A nanobody against a Sphingomonas DUF3806 domain-containing protein

Here is the target, a DUF3806 domain-containing protein from Sphingomonas: MTIGGLMDSLDIQAQADEFVAYHQDVADVALDYSAASIAHVDALLATLHQQRTDPADVGDLVVGVASYVGEVIRRTLGGVWIDNGDAAASGSIFNPGMRVGSASIRPVDQVCKCIRNGAEDSLSAWYAALAQGAGERAEPSA

And here is the starting nanobody, numbered sequentially rather than by an antibody scheme: DVQLVESGGGLVQPGGSLRLSCAASESISSIFMLAWYRQGPGEQRELVAVIVGDRRTGYADSVKGRFTISRDNAKNMVYLLMSNLRPEDTAVYYCNRLNFGPWGQGTQVTVSS

Backbone model:
């Protein structure tokens, strides 16, 4: 096993569960892997944006939020985590890819965009676009 | 902004042990992941160990079984216990929160052969 396998050995689903356990007491919110719960992590990212946080300085939060929202996507839209063969080559073990319908995405990249750009790149908006792109499973209206 | 300062490095004989410390300027209980990296002479910086939440850990293959990462939220400390040290463990060791940004000074570990 190499450094490149460290993220896989931590299991992304278990990492998301640990993020939930670690943050529920602090955030006083329900991180229940529902689509609606994405608003709670969006609020955290909006705070980081307001503070002009460089995503490179909060890698722990970026990876944690990405694991969480990736699991929301997997559970609610039928996405699949992809073993990205480029992870070891890139030197980054904390940016796994996902397949959602015909889309290929990297939740870490989207979290970074949200922190940098704010609400125009919110995770809620991104999720909604992914849900529409999944197409053949038309979502019931709320 | 939490400042993380490494210490505890030094000169040690092969087979020896050393405990590195990483002191935080503020509470670390809100920091989800903490890691140790190292950079040897003429080498790229490499991830050595990570702690996720309070207790989940991961290690580079080169140190598995010899190094142990831990955190003490009450003391705002992160530790790296290094055992059975080898000359190839000679490096500057860095603690951070998976940052890609500025690194601290690090702490030098030298394993004399």
């Amino acid at each position: 096993m190499t450094i490149g396998g460290l993220m896989d050995s931590l299991d992304i689903q278990a990492q998301a569960d640990e993020f939930v356990a670690y943050h529920q007491d602090v955030a006083d919110v329900a991180l229940d892997y529902s689509a609606a719960s994405i608003a709670h992590v969006d609020a955290l990212l909006a705070t980081l944006h307001q503070q002009r946080t460089d995503p490179a300085d909060v890698g722990d939060l970026v990876v944690g939020v990405a694991s969480y929202v990736g699991e929301v996507i997997r559970r609610t839209l039928g996405g699949v985590w992809i073993d990205n063969g480029d992870a070891a080559a890139s030197g980054s073990i904390f940016n796994p890819g996902m397949r959602v319908g015909s889309a290929s995405i990297r939740p870490v990249d989207q979290v970074c965009k949200c922190i940098r750009n704010g609400a125009e790149d919110s995770l809620s908006a991104w999720y909604a676009a992914l849900a529409q792109g999944a197409g053949e499973r038309a979502e019931p209206s709320a | 902004d939490v400042q993380l300062v490494e210490s505890g490095g030094g000169l040690v004989q092969p087979g020896g042990s050393l405990r590195l410390s990483c002191a935080a300027s503020e509470s670390i209980s809100s920091i989800f992941m903490l890691a140790w990296y190292r950079q040897g002479p003429g080498e790229q910086r490499e991830l050595v160990a990570v702690i996720v939440g309070d207790r989940r850990t991961g290690y580079a293959d080169s140190v598995k079984g010899r190094f142990t990462i831990s955190r003490d939220n009450a003391k705002n400390m992160v530790y790296l216990l290094m055992s059975n040290l080898r000359p190839e463990d000679t490096a500057v060791y860095y603690c951070n929160r998976l940052n890609f940004g500025p690194w601290g000074q690090g702490t030098q570990v030298t394993v004399s052969s």

The site is mostly helical. The target offers hydrophobic side chains at Leu6, Met7 and Leu10, a stretch from Ala14 to Val26 that includes Glu18 and Tyr22, another from Ala56 to Gly64 around Asp60, and a loop carrying Ile93 and Phe94. Every structure and outcome we discuss is a prediction, with no measured affinity behind it. We compare each design with the template, meaning the best design so far.

1. We begin in CDR3 with Asn99Asp + Gly101Lys. Asn99 rests against target Asp57, and Gly101 grazes target Ala56. The calculation disfavors this pair. Asp99 only brushes the target and Lys101 finds no steady partner, although binder Asp61 gains a hydrogen bond to the backbone of target Gly5. An acid may be unwelcome near Asp57, but either change could be responsible.

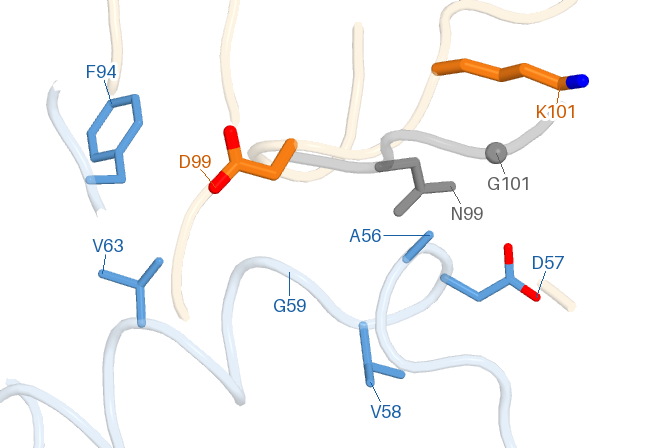
Asn99Asp + Gly101Lys near target Ala56, Asp57 and Gly59, with old side chains in gray, new ones in orange and target residues in blue. Each close-up shows one of several predicted models, with close polar atoms joined by dashes; a bond that most other predictions lack is treated as absent in the text.

2. In CDR2 we try Asp54Lys + Arg56Leu. Asp54 lies against target Tyr22, and Arg56 against target Ala14 and Glu18. This design is favored and becomes the template. Lys54 keeps the Tyr22 contact and adds a backbone hydrogen bond to Glu18, while Leu56 also reaches target Gln15. Removing an acid near Glu18 and adding hydrophobic packing could both help.

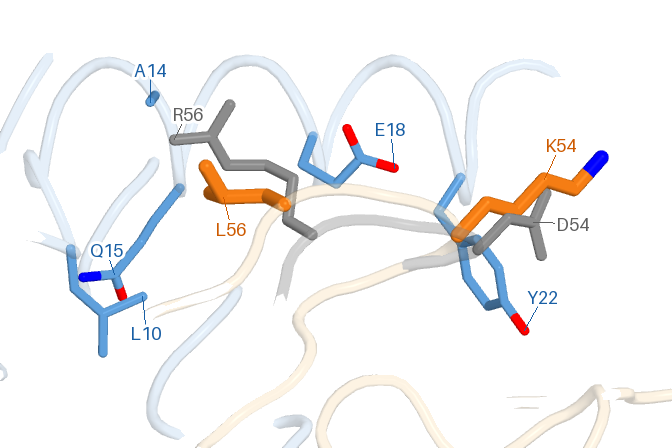
Asp54Lys + Arg56Leu beside target Ala14, Gln15, Glu18 and Tyr22.

3. Now take Asn99Asp alone. In this template, Asn99 touches target Gly59 and Ile93 and hydrogen-bonds to the backbone of target Phe94. The calculation has no real preference, so the template stays. Asp99 merely skims target Ser92 and Phe94, suggesting that the asparagine's contacts contribute little.

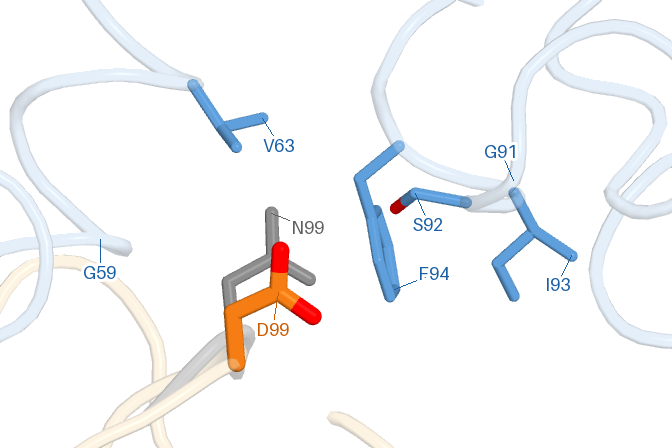
Asn99Asp with target Gly59, Ser92, Ile93 and Phe94.

4. Next comes Val52Thr + Phe100Val, where Val52 meets target Glu18 and Phe100 leans on target Asp57. The result is disfavored. Thr52 still meets Glu18, but Val100 hardly reaches the target. The cost may lie in losing the broad ring, in making position 52 polar, or in both.

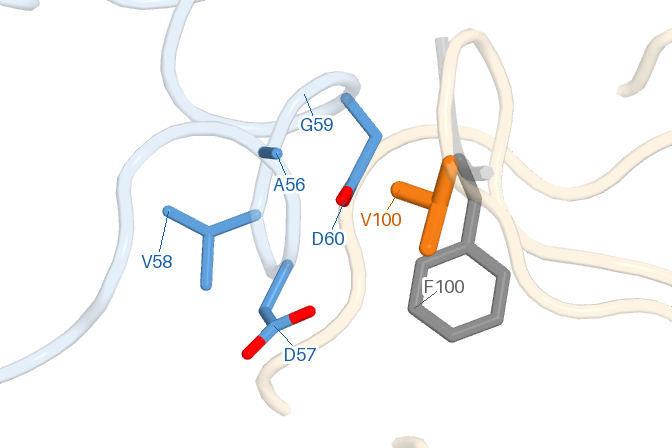
Phe100Val near target Ala56, Asp57 and Gly59.

5. Consider Phe32Met + Gly101Asp. Phe32, in CDR1, sits among target Glu18, Phe19, Tyr22, His23 and Gly64, with a backbone hydrogen bond to target Asp60; Gly101 just grazes target Ala56. The calculation strongly disfavors this design. Met32 keeps the hydrogen bond but loses Tyr22, His23 and Gly64, and binder Ser29, Lys54 and Arg71 also let go of Tyr22. A flexible chain probably replaces the ring poorly, though Asp101, with no steady contact, may share the blame.

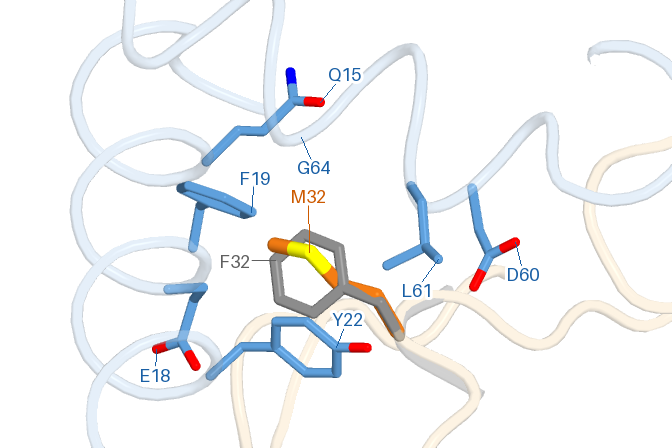
Phe32Met among target Glu18, Phe19, Tyr22 and Asp60.

6. With Phe32Pro + Leu98Ile, we change the same ring along with Leu98, whose backbone hydrogen-bonds to that of target Asp60. This is heavily disfavored, and the calculation cannot place the nanobody reliably. Proline lacks both an aromatic ring and a backbone NH, a plausible cause, but we cannot separate it from Ile98.

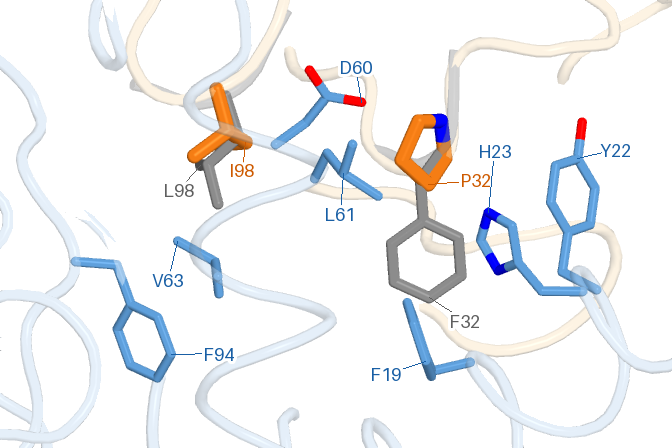
Phe32Pro + Leu98Ile, overlaid on the template's pose, near target Phe19, Tyr22, His23 and Asp60.

7. In Gly53Ser + Asn99Gln, the glycine lightly touches target Glu18 and Tyr22, and the asparagine contacts target Gly59, Ile93 and Phe94. The pair is neither favored nor disfavored, and we leave it behind. Ser53 settles against Glu18, Gln99 makes only glancing contact, and the backbone hydrogen bond to Tyr22 passes from binder Ser29 to Ser30. Gains and losses elsewhere may roughly cancel.

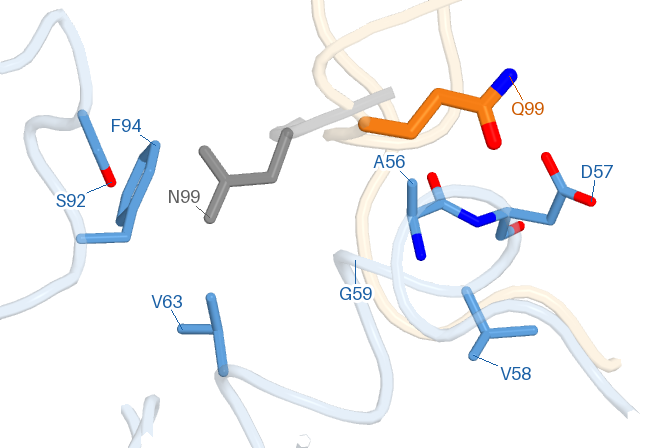
Asn99Gln near target Ala56, Gly59 and Phe94.

8. Both changes in Ser29Arg + Phe32Leu fall in CDR1. Ser29 has a backbone hydrogen bond to target Tyr22, and Phe32 fills the space beside target Phe19, Tyr22 and His23. By a wide margin, the design is disfavored. No dependable binding pose emerges. Leucine may be too small and the wrong shape for this aromatic pocket, although the arginine could also interfere.

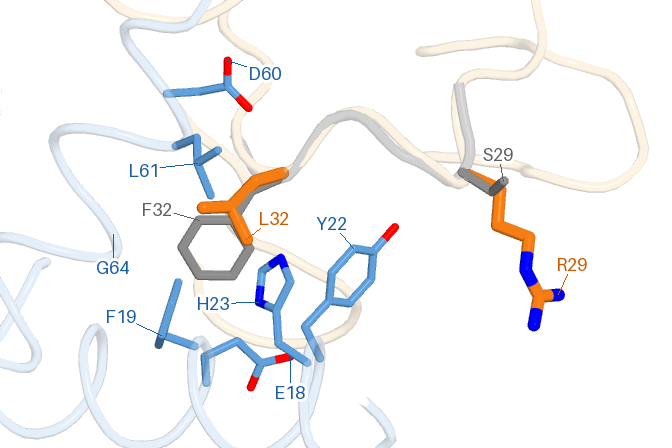
Ser29Arg + Phe32Leu, superimposed on the template's pose, near target Glu18, Phe19, Tyr22 and His23.

9. Gly58Ala adds a single methyl group to CDR2, where the glycine scarcely touches target Leu6 and Leu10. The calculation favors it, and Ala58 joins the template. The alanine nestles against both leucines, and binder Arg71 gains packing against target Tyr22. The methyl probably fills a small hydrophobic gap.

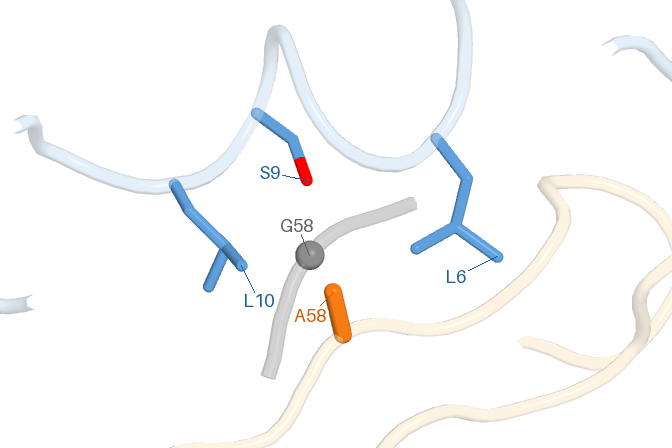
Gly58Ala beside target Leu6, Ser9 and Leu10.

10. We turn to Ser29Arg + Leu56Lys. Ser29 makes its backbone hydrogen bond to target Tyr22, while Leu56 covers target Leu10, Ala14 and Gln15. The combination is strongly disfavored. Arg29 preserves the bond and reaches target Val26, but Lys56 abandons the leucine's patch and touches only target Glu18. Lost hydrophobic packing is a likely cause, though Arg29 is not cleared.

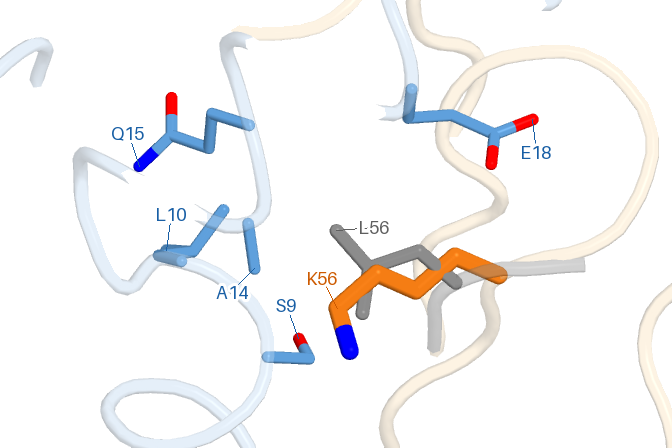
Leu56Lys near target Leu10, Ala14, Gln15 and Glu18.

11. What about Val52Ile + Leu98Ile? Val52 contacts target Glu18; Leu98 touches target Met7 and shares a backbone hydrogen bond with target Asp60. The calculation disfavors the pair. Ile52 shifts to target Leu10 and Gln15, while Ile98 keeps its bond but trades Met7 for packing on Asp60 and target Ile93. Shape seems to matter beyond hydrophobicity, though these contacts do not identify the costly change.

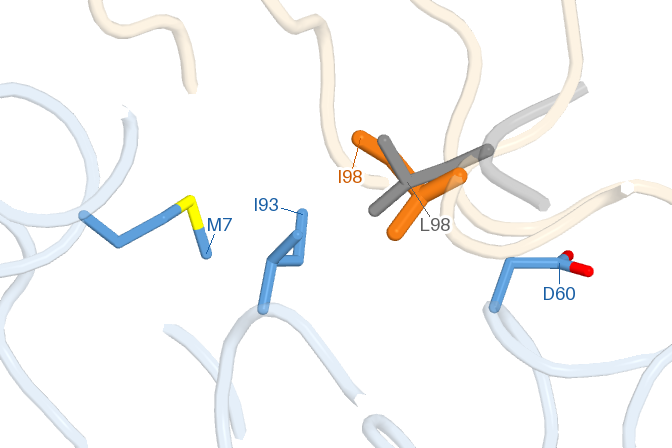
Leu98Ile with target Met7, Asp60 and Ile93.

12. Our next design is Lys54Ser + Phe100Arg. Lys54 has a backbone hydrogen bond to target Glu18, packing on target Tyr22 and a salt bridge to target Asp25; Phe100 skims target Ala56 and Asp57. The calculation rates it about level with the template, which we keep. Ser54 retains only the backbone bond, and Arg100 lies against Asp57. Either the salt bridge matters little or the arginine compensates.

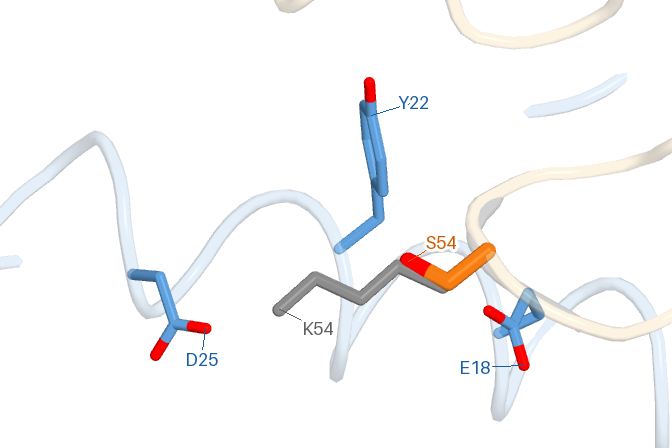
Lys54Ser beside target Glu18, Tyr22 and Asp25.

13. Lys54Tyr replaces that same lysine, with its contacts to target Glu18, Tyr22 and Asp25. This change is favored, giving us a new template. Tyr54 keeps the Glu18 backbone bond, packs against Tyr22 and Asp25, and hydrogen-bonds to Asp25. A broad ring with a polar tip apparently suits this surface better than a positive charge does.

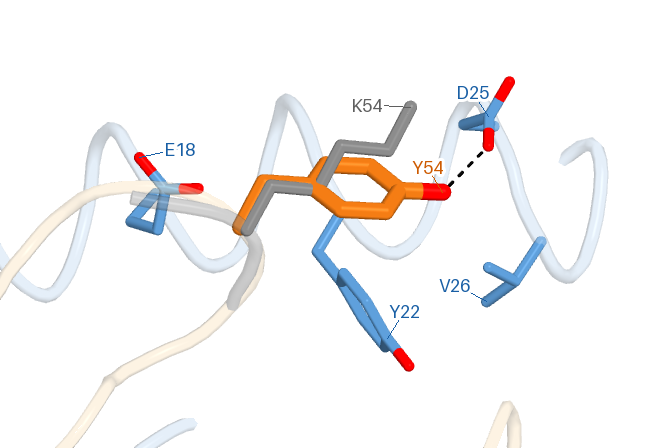
Lys54Tyr with target Glu18, Tyr22, Asp25 and Val26.

14. Leu56Arg + Phe100Arg introduces two positive charges. Leu56 spans target Leu10, Ala14, Gln15 and Glu18, and Phe100 rests on target Asp57. The calculation disfavors the result. Arg56 loses Leu10 and Gln15, and Arg100 makes only faint contact. Since Arg100 was tolerated in design 12, suspicion falls mainly on losing the leucine.

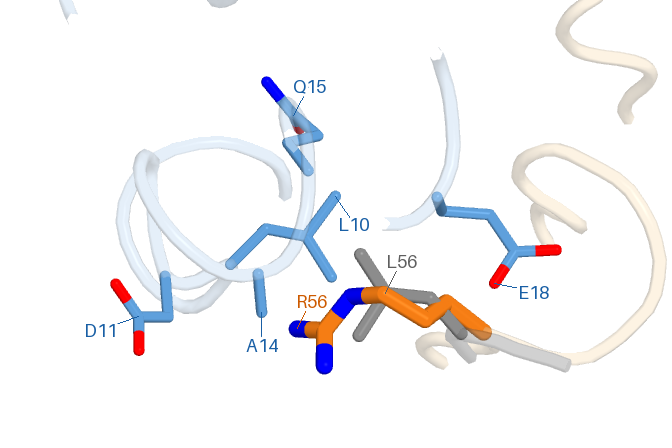
Leu56Arg near target Leu10, Ala14, Gln15 and Glu18.

15. Now we combine Phe32Leu + Leu56Arg. Phe32 bridges the target's Glu18 to His23 stretch and its Asp60 and Gly64, while Leu56 covers the patch around target Ala14. This design is sharply disfavored, with no trustworthy pose. Arg56 still allowed a pose in design 14, so removing the phenylalanine probably does much of the damage.

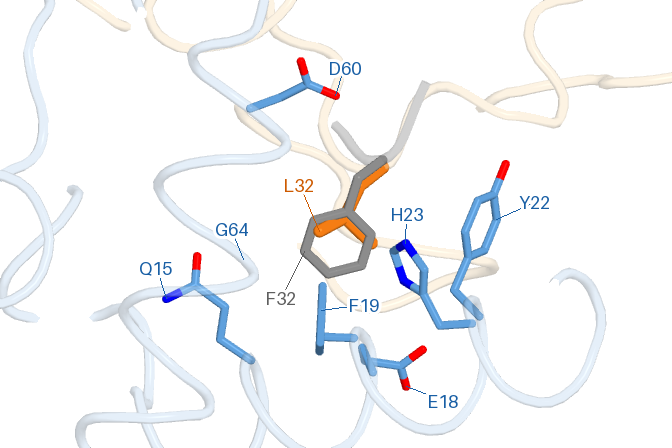
Phe32Leu among target Phe19, Tyr22, His23, Asp60 and Gly64.

16. Leu56Glu changes only the leucine lying across target Leu10, Ala14, Gln15 and Glu18. It is strongly disfavored by the calculation. Glu56 retains just the contact with Glu18. It likely pays twice, giving up hydrophobic packing and placing one negative charge beside another.

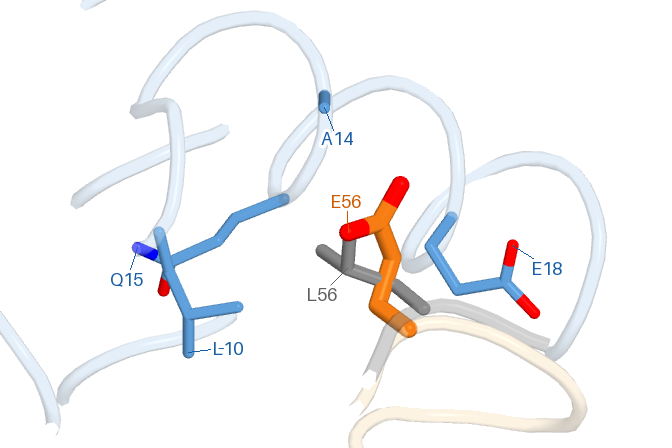
Leu56Glu beside target Leu10, Ala14, Gln15 and Glu18.

17. In CDR3 we try Leu98Tyr + Asn99Pro. Here Leu98 only brushes target Met7 and Asp60, and Asn99 sits against target Gly59. The calculation favors this pair, and both changes enter the template. Tyr98 packs against Met7 and restores the backbone hydrogen bond with Asp60, Pro99 stays on Gly59, and binder Val50 also reaches Met7. The larger ring may fill space while proline steadies the loop, but neither is tested alone.

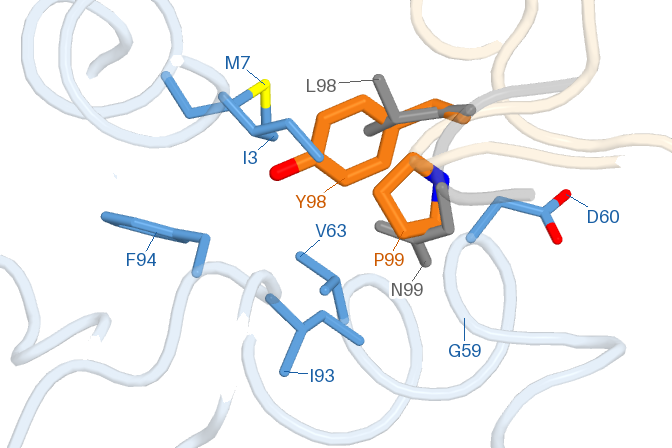
Leu98Tyr + Asn99Pro near target Met7, Gly59, Asp60 and Phe94.

Design 17 is our best overall. It carries Asp54Tyr + Arg56Leu + Gly58Ala + Leu98Tyr + Asn99Pro, has a confidently predicted interface, and is strongly favored over the start: DVQLVESGGGLVQPGGSLRLSCAASESISSIFMLAWYRQGPGEQRELVAVIVGYRLTAYADSVKGRFTISRDNAKNMVYLLMSNLRPEDTAVYYCNRYPFGPWGQGTQVTVSS

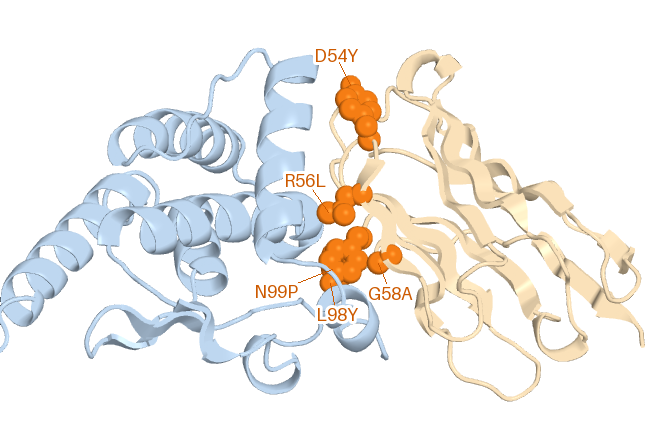
The final complex, with the target in pale blue, the binder in pale orange and side chains that differ from the start as orange spheres.

So what does this target want? The predictions favor an aromatic anchor at binder position 32, between the target's Phe19, Tyr22 and His23 and its Asp60. Every design lacking Phe32 is strongly disfavored, although each carries a second change. Binder Met33, Arg97 and Tyr98 also hold Asp60, through backbone hydrogen bonds and the arginine's salt bridge.

In CDR2, the predictions favor tyrosine at 54 against target Tyr22 and Asp25, leucine at 56 over target Leu10 and Ala14, and alanine at 58 against target Leu6 and Leu10. In CDR3, they favor Tyr98 with Pro99, facing target Met7 and Gly59, while position 99 also tolerates polar alternatives. They argue against nonaromatic replacements at 32 and against charge at 56, most clearly an acid. Despite the target's acidic residues, the favored designs mostly gain close-fitting rings and hydrophobic side chains.